User: The target is the chaperone NapD from an unclassified Desulfobacteraceae bacterium, possibly just one domain of it. What is the site like?

Target: MPIGGFVVNAQPEFVNEVAGELSDIDDVEVYGFDEKGNIVAVIDSESSTIMEAQVKKIEGLDSVLTVGVAYLHAEDEVEKIENGELVIDNPFQNRKKH

Starting nanobody: QVQLVESGGGLVQAGGSLRLSCAASGIISNFALMAWYRQDPGKQRALVARILASGRTHYDDSVKGRFTISRDNAKNTVHLQMNSLKPEDTAVYYCNAFDVFKMEEYWGQGTQVTVSS

A model of the two together, with the target as the first chain:
Amino acid sequence: MPIGGFVVNAQPEFVNEVAGELSDIDDVEVYGFDEKGNIVAVIDSESSTIMEAQVKKIEGLDSVLTVGVAYLHAEDEVEKIENGELVIDNPFQNRKKH
Amino acid sequence: QVQLVESGGGLVQAGGSLRLSCAASGIISNFALMAWYRQDPGKQRALVARILASGRTHYDDSVKGRFTISRDNAKNTVHLQMNSLKPEDTAVYYCNAFDVFKMEEYWGQGTQVTVSS
């Protein structure tokens, strides 16, 4: 099961509402947000496919500007690719906050 | 600097128990996630168990019912209670944590667990 830490940047005037929306998404836990619209969330999902779908859902919210990956551990996807079950790319690189 | 320090590893007979502990040294932070991974020689690290600050847990299927992860958020410590140990549990066990305020991941140096048949 993969787990990832994300920084979701939302329009600042909607950050509280977006944080609430994120908390309602399955497998998503919100750990904090600030007045600049930055939201720290963790996604702990059953599969990398589900995690990617949750990230895409978050990216599609009207008030969400960006979704950055700060931390990602995925299960070994080589085993699934060899079985022909799944092709997964990581659409984000790890990054650290300055 | 934050460092993770594992303890509690060692040699044990099959069917026995060990308790691993991992403590953060340095500036105390609130880790969103703490976890245990293990690595067999020549293989990649594999998740054994993880626990979120909320208390939500996940276990690899091979250890469910035998291992229990727990944490003390105030002390930034995590424990792994390993019961009914099998020879296939032999590995180096690594502590892992994610600091949500620094957006940084940390790893311990690892502790050897050896289960003899």

Model: It consists mostly of beta strands, plus the target's N-terminus. All structures and effects on binding here are computed, not measured. The starting nanobody, numbered sequentially along its chain, has no reliable pose and serves as the first baseline.

User: What happens with Ser54 to Asn and Arg56 to Tyr, in the binder's CDR2?

Model: Computed binding goes down. Neither version docks convincingly, so contacts cannot say why.

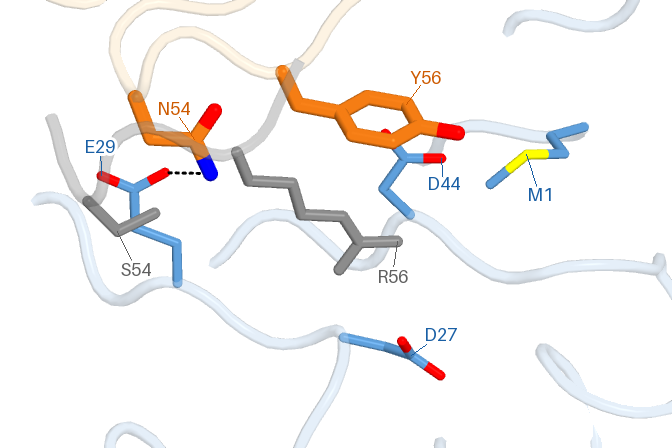
Ser54 to Asn and Arg56 to Tyr with target Asp27, Glu29 and Asp44, showing old side chains in gray, new ones in orange and target residues in blue. In every panel, a dashed line is a polar contact in that particular model; the discussion ignores those that don't recur across predictions.

User: And Leu52 to Arg in CDR2, with Phe98 to Tyr in CDR3?

Model: This step comes out behind in the prediction, again without a trustworthy pose to interpret.

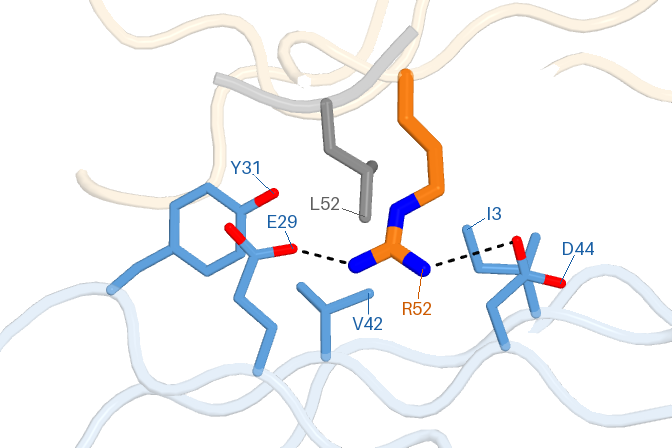
Leu52 to Arg with target Ile3, Glu29 and Asp44.

User: What about Ala53 to Asp in CDR2, with Phe98 to Tyr?

Model: Computed binding goes up sharply, making this the baseline. A defined pose appears, with the binder's Asp53 against target Tyr31 and its Tyr98 against target Gly5 and Tyr71. Glycine leaves room for a ring to lie close to the strand, though neither edit can be credited alone.

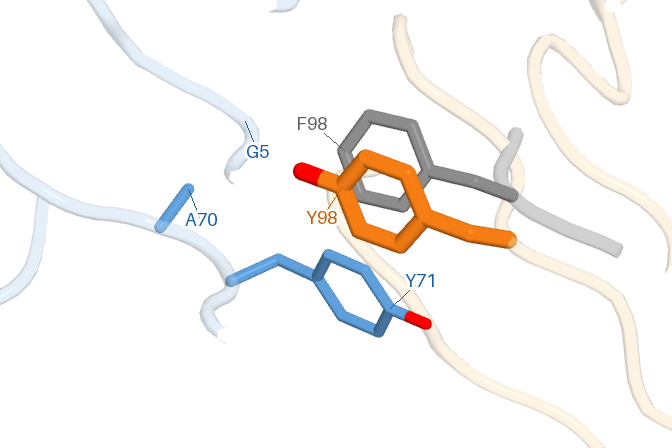
Phe98 to Tyr with target Gly5, Ala70 and Tyr71.

User: How do Ala32 to Val in CDR1 and Asp53 to Trp fare?

Model: They come out far behind in the prediction. Both original residues touch target Tyr31, and the larger replacements leave no dependable pose, perhaps through crowding.

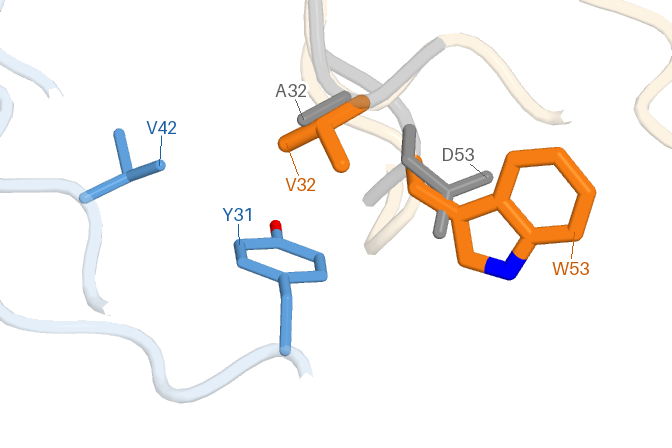
Ala32 to Val and Asp53 to Trp with target Tyr31 and Val42.

User: And Asp53 to Met, with Val100 to Ile in CDR3?

Model: The pair is computed to be strongly unfavorable. Met53 still meets target Tyr31, but Ile100 trades Tyr31 for Gly5 while keeping Val40. The binder's Met103 leaves target Val7, although its Glu105 gains a hydrogen bond to Tyr71. Extra bulk may disturb how CDR3 sits.

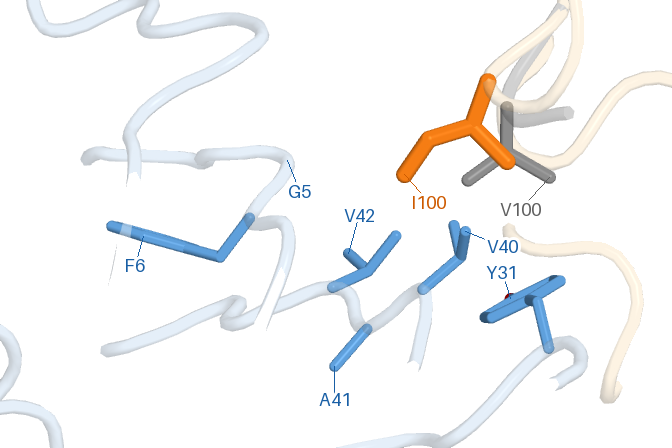
Val100 to Ile with target Gly5, Tyr31 and Val40.

User: What do Arg56 to Lys and Tyr98 to Arg do?

Model: Computed binding goes down steeply, and the pose becomes uncertain. In the baseline, Arg56 forms salt bridges with target Asp27 and Asp44. Lysine retains that charge, so the likelier culprit is arginine replacing the ring beside target Gly5 and Tyr71.

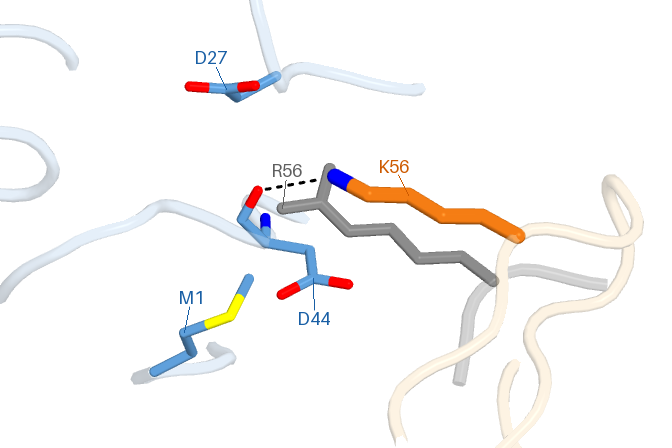
Arg56 to Lys with target Met1, Asp27 and Asp44.

User: How about Ser54 to His, with Glu105 to Trp in CDR3?

Model: The prediction puts them far behind, with no credible pose. Ser54 normally hydrogen-bonds to target Glu29, while Glu105 rests on Tyr71 and hydrogen-bonds to His73. Bulky rings may be poor substitutes for these polar groups.

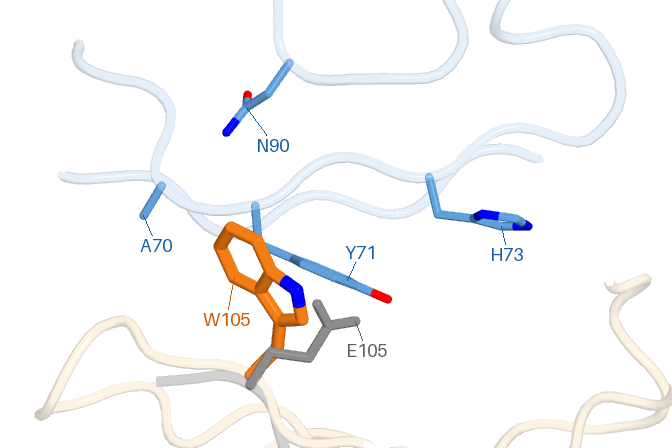
Glu105 to Trp with target Tyr71 and His73.

User: And Asn96 to Gln with Tyr98 to His, both in CDR3?

Model: These are computed to be very unfavorable, and docking is again unresolved. Asn96 only grazes target Tyr71, so I suspect the smaller, more polar ring at binder position 98.

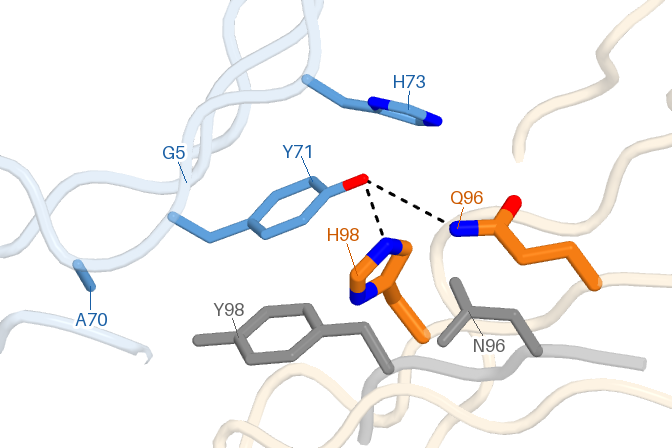
Asn96 to Gln and Tyr98 to His with target Gly5, Tyr71 and His73.

User: What comes of Leu33 to Phe in CDR1 and Phe101 to His in CDR3?

Model: Computed binding goes down. Phe33 keeps leucine's partners, target Ile3 and Tyr71. His101 stays on target Tyr31 and hydrogen-bonds to its backbone, but gives up Gly32 and Val40. That hydrophobic cover may matter more than the hydrogen bonds gained here and elsewhere.

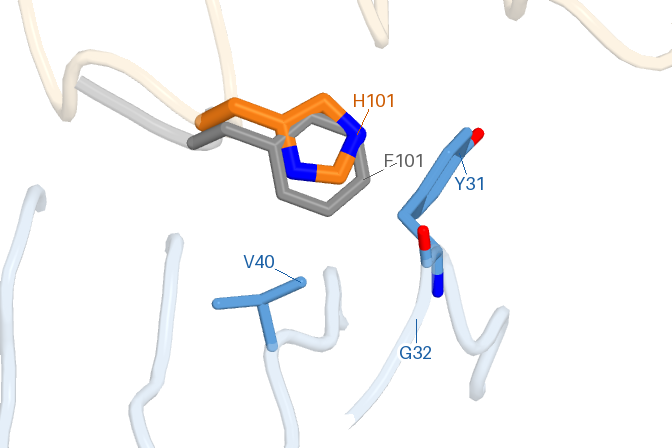
Phe101 to His with target Tyr31, Gly32 and Val40.

User: Suppose we take Asp53 to Ser and Tyr98 to Phe?

Model: That comes out behind in the prediction. Ser53 hardly reaches target Tyr31, and Phe98 keeps Tyr71 but loses Gly5. Both side chains are smaller and plausibly fill the interface less well, despite new framework contacts with target His73 and Glu75.

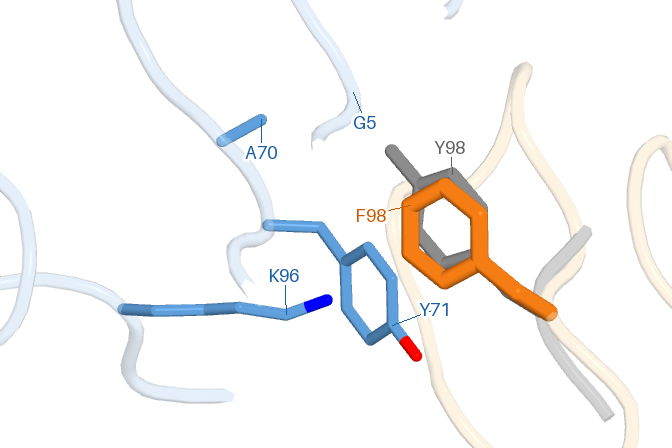
Tyr98 to Phe with target Gly5 and Tyr71.

User: What about Arg56 to Lys, with Thr57 to Ile in CDR2?

Model: The pair comes out ahead in the prediction and becomes the baseline. Lys56 preserves the salt bridges to target Asp27 and Asp44 and the hydrogen bond to Asp44's backbone. Neither Thr57 nor Ile57 has a steady partner, so contacts don't explain the gain. Lysine's acceptance does cast more suspicion on Arg98 in the earlier step.

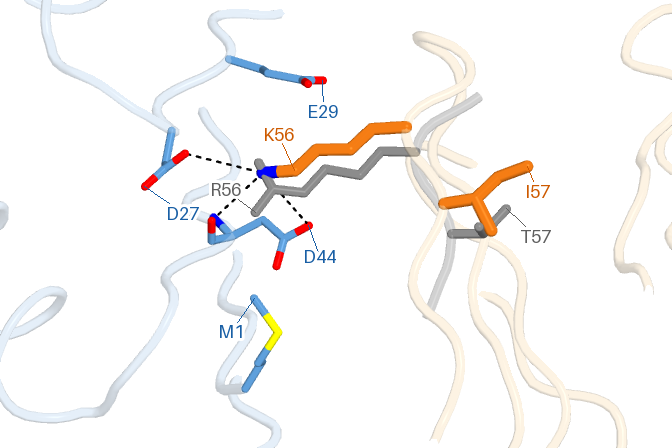
Arg56 to Lys and Thr57 to Ile with target Asp27, Glu29 and Asp44.

User: And Ser54 to His with Glu105 to Gln?

Model: This step is computed to be unfavorable. His54 touches target Glu29 without serine's hydrogen bond, and Gln105 keeps Tyr71 but drops the bond to His73. The binder's Lys56 also loses its backbone bond. New bonds to target Tyr31 and Tyr71 apparently don't compensate.

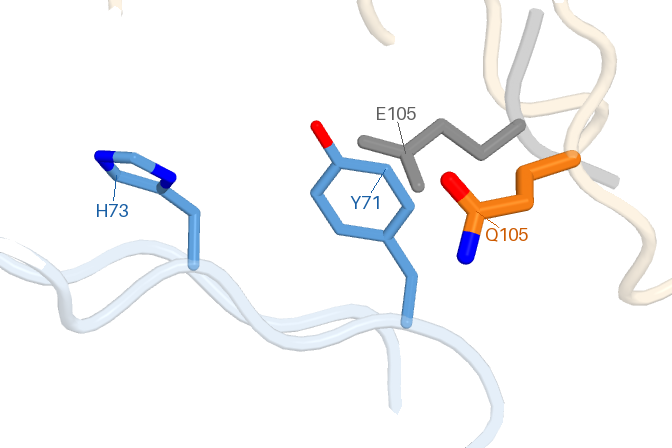
Glu105 to Gln with target Tyr71 and His73.

User: How do Asn30 to Gln and Leu33 to Val, in CDR1, turn out?

Model: Computed binding goes up greatly, and both edits enter the baseline. Gln30 only brushes target Tyr31, as asparagine does. Val33 keeps target Ile3 and Tyr71 and adds Val42. A shorter side chain may let the hydrophobic surfaces settle closer, though its effect isn't isolated.

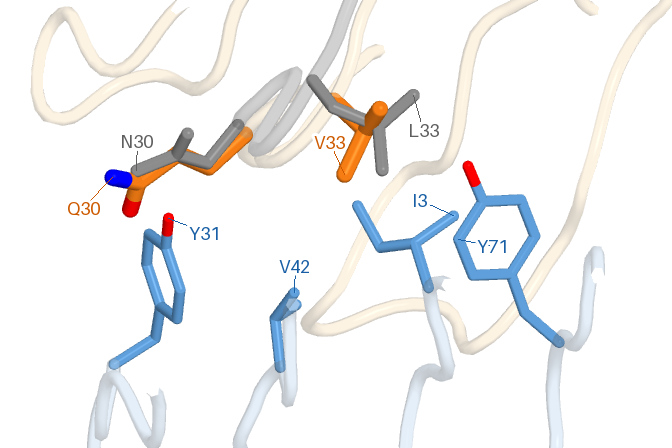
Asn30 to Gln and Leu33 to Val with target Ile3, Tyr31, Val42 and Tyr71.

User: What of Val33 to Trp and Glu105 to Trp?

Model: They land far behind in the prediction. Trp33 adds target Gly4 to valine's partners, but Trp105 retains only Tyr71, losing both packing and hydrogen bonding with His73. That loss, or crowding at position 33, could be responsible.

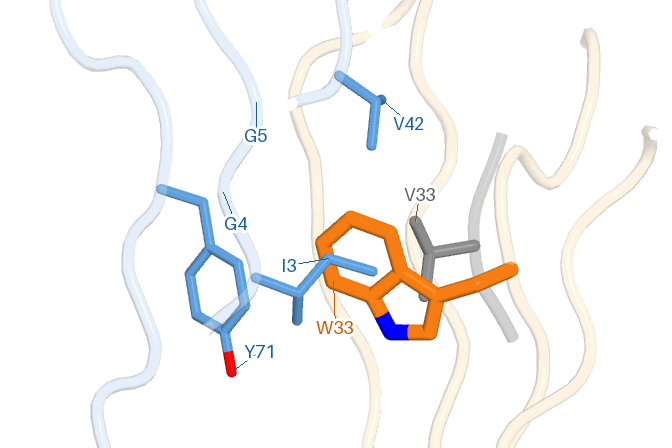
Val33 to Trp with target Ile3, Gly4, Val42 and Tyr71.

User: And Arg50 to Gln in CDR2, with Val100 to Ile?

Model: Computed binding goes down heavily. Gln50 stays on target Ile3, but a neutral hydrogen bond replaces the salt bridge to Asp44, and the bond to Met1's backbone disappears. Ile100 keeps target Tyr31 and Val40. The pose shifts, with the binder's Val33 leaving Val42 and Tyr71, and its Tyr98 leaving Gly5. Arg50 may be an anchor, but Ile100 has now appeared in two large setbacks.

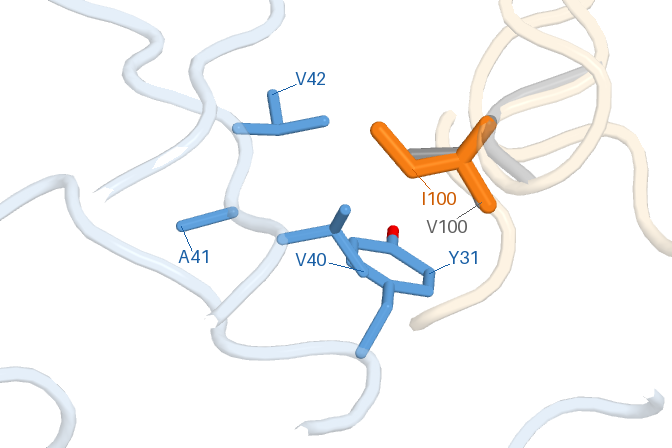
Val100 to Ile with target Tyr31 and Val40, the old binder laid onto the new pose.

User: What happens with Val33 to Ile and Glu105 to Asp?

Model: The design comes out behind in the prediction. Ile33 has the same partners as valine. Asp105 keeps target Tyr71 and the hydrogen bond to His73, but no longer packs against that histidine, suggesting glutamate's length helps.

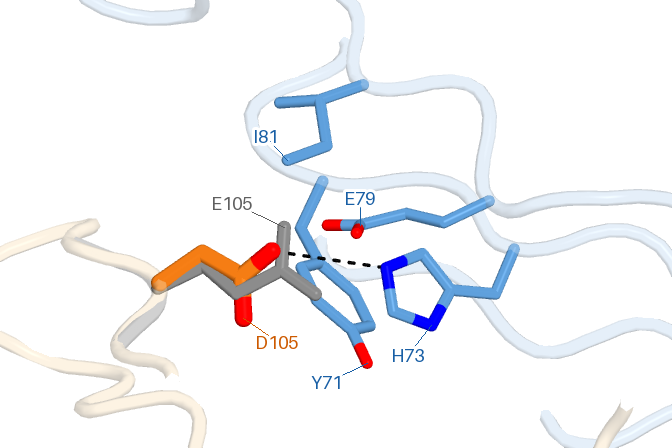
Glu105 to Asp with target Tyr71 and His73, the old binder laid onto the new pose.

User: And Ser54 to Asp with His58 to Lys, in CDR2?

Model: The combination is computed to be highly unfavorable. Ser54's bond to target Glu29 and His58's contact with Met1 vanish, with no steady replacements. The pose moves, separating the binder's Lys56 from Asp27 and from Asp44's backbone, and its Val33 from Val42. Repulsion between Asp54 and target Glu29 is a plausible cause.

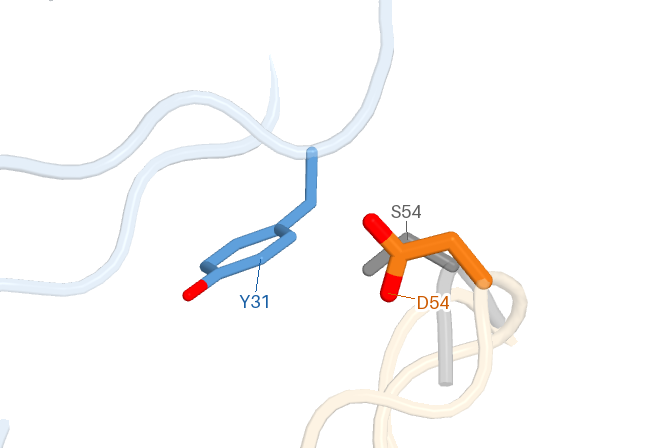
Ser54 to Asp with target Tyr31, the old binder laid onto the new pose.

User: Which design is best overall?

Model: The one carrying Asn30 to Gln, Leu33 to Val, Ala53 to Asp, Arg56 to Lys, Thr57 to Ile and Phe98 to Tyr. It comes out far ahead of the start in the prediction, with a confidently modelled interface.

Final sequence: QVQLVESGGGLVQAGGSLRLSCAASGIISQFAVMAWYRQDPGKQRALVARILDSGKIHYDDSVKGRFTISRDNAKNTVHLQMNSLKPEDTAVYYCNAYDVFKMEEYWGQGTQVTVSS

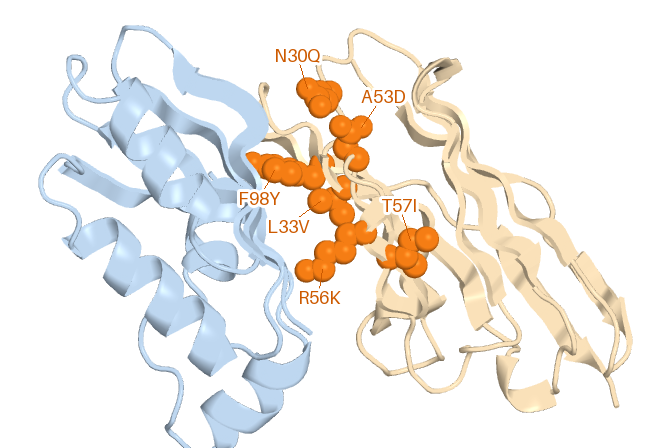
The whole final complex, with the target pale blue, the binder pale orange and side chains differing from the start as orange spheres.

User: So what does this target want from a binder?

Model: The predictions favor closely fitted packing on its strands. The binder's compact Val33 and aromatic Tyr98 cover the patch of target Ile3, Gly5, Val42 and Tyr71. Its Ala32, Asp53, Val100 and Phe101 gather around target Tyr31, the latter two also covering Val40, while Met103 reaches Val7 and Ala70.

They also favor matched polar groups: positive charges at binder positions 50 and 56 for target Asp44 and Asp27, a small hydroxyl at 54 for Glu29, and glutamate at 105 for His73.

Designs fare worse in the predictions with extra bulk at binder positions 32, 33, 53 or 100, a neutral residue at 50, an acid or ring at 54, or replacements for Tyr98, Phe101 or Glu105. Since every step pairs two edits, these individual preferences remain inferences.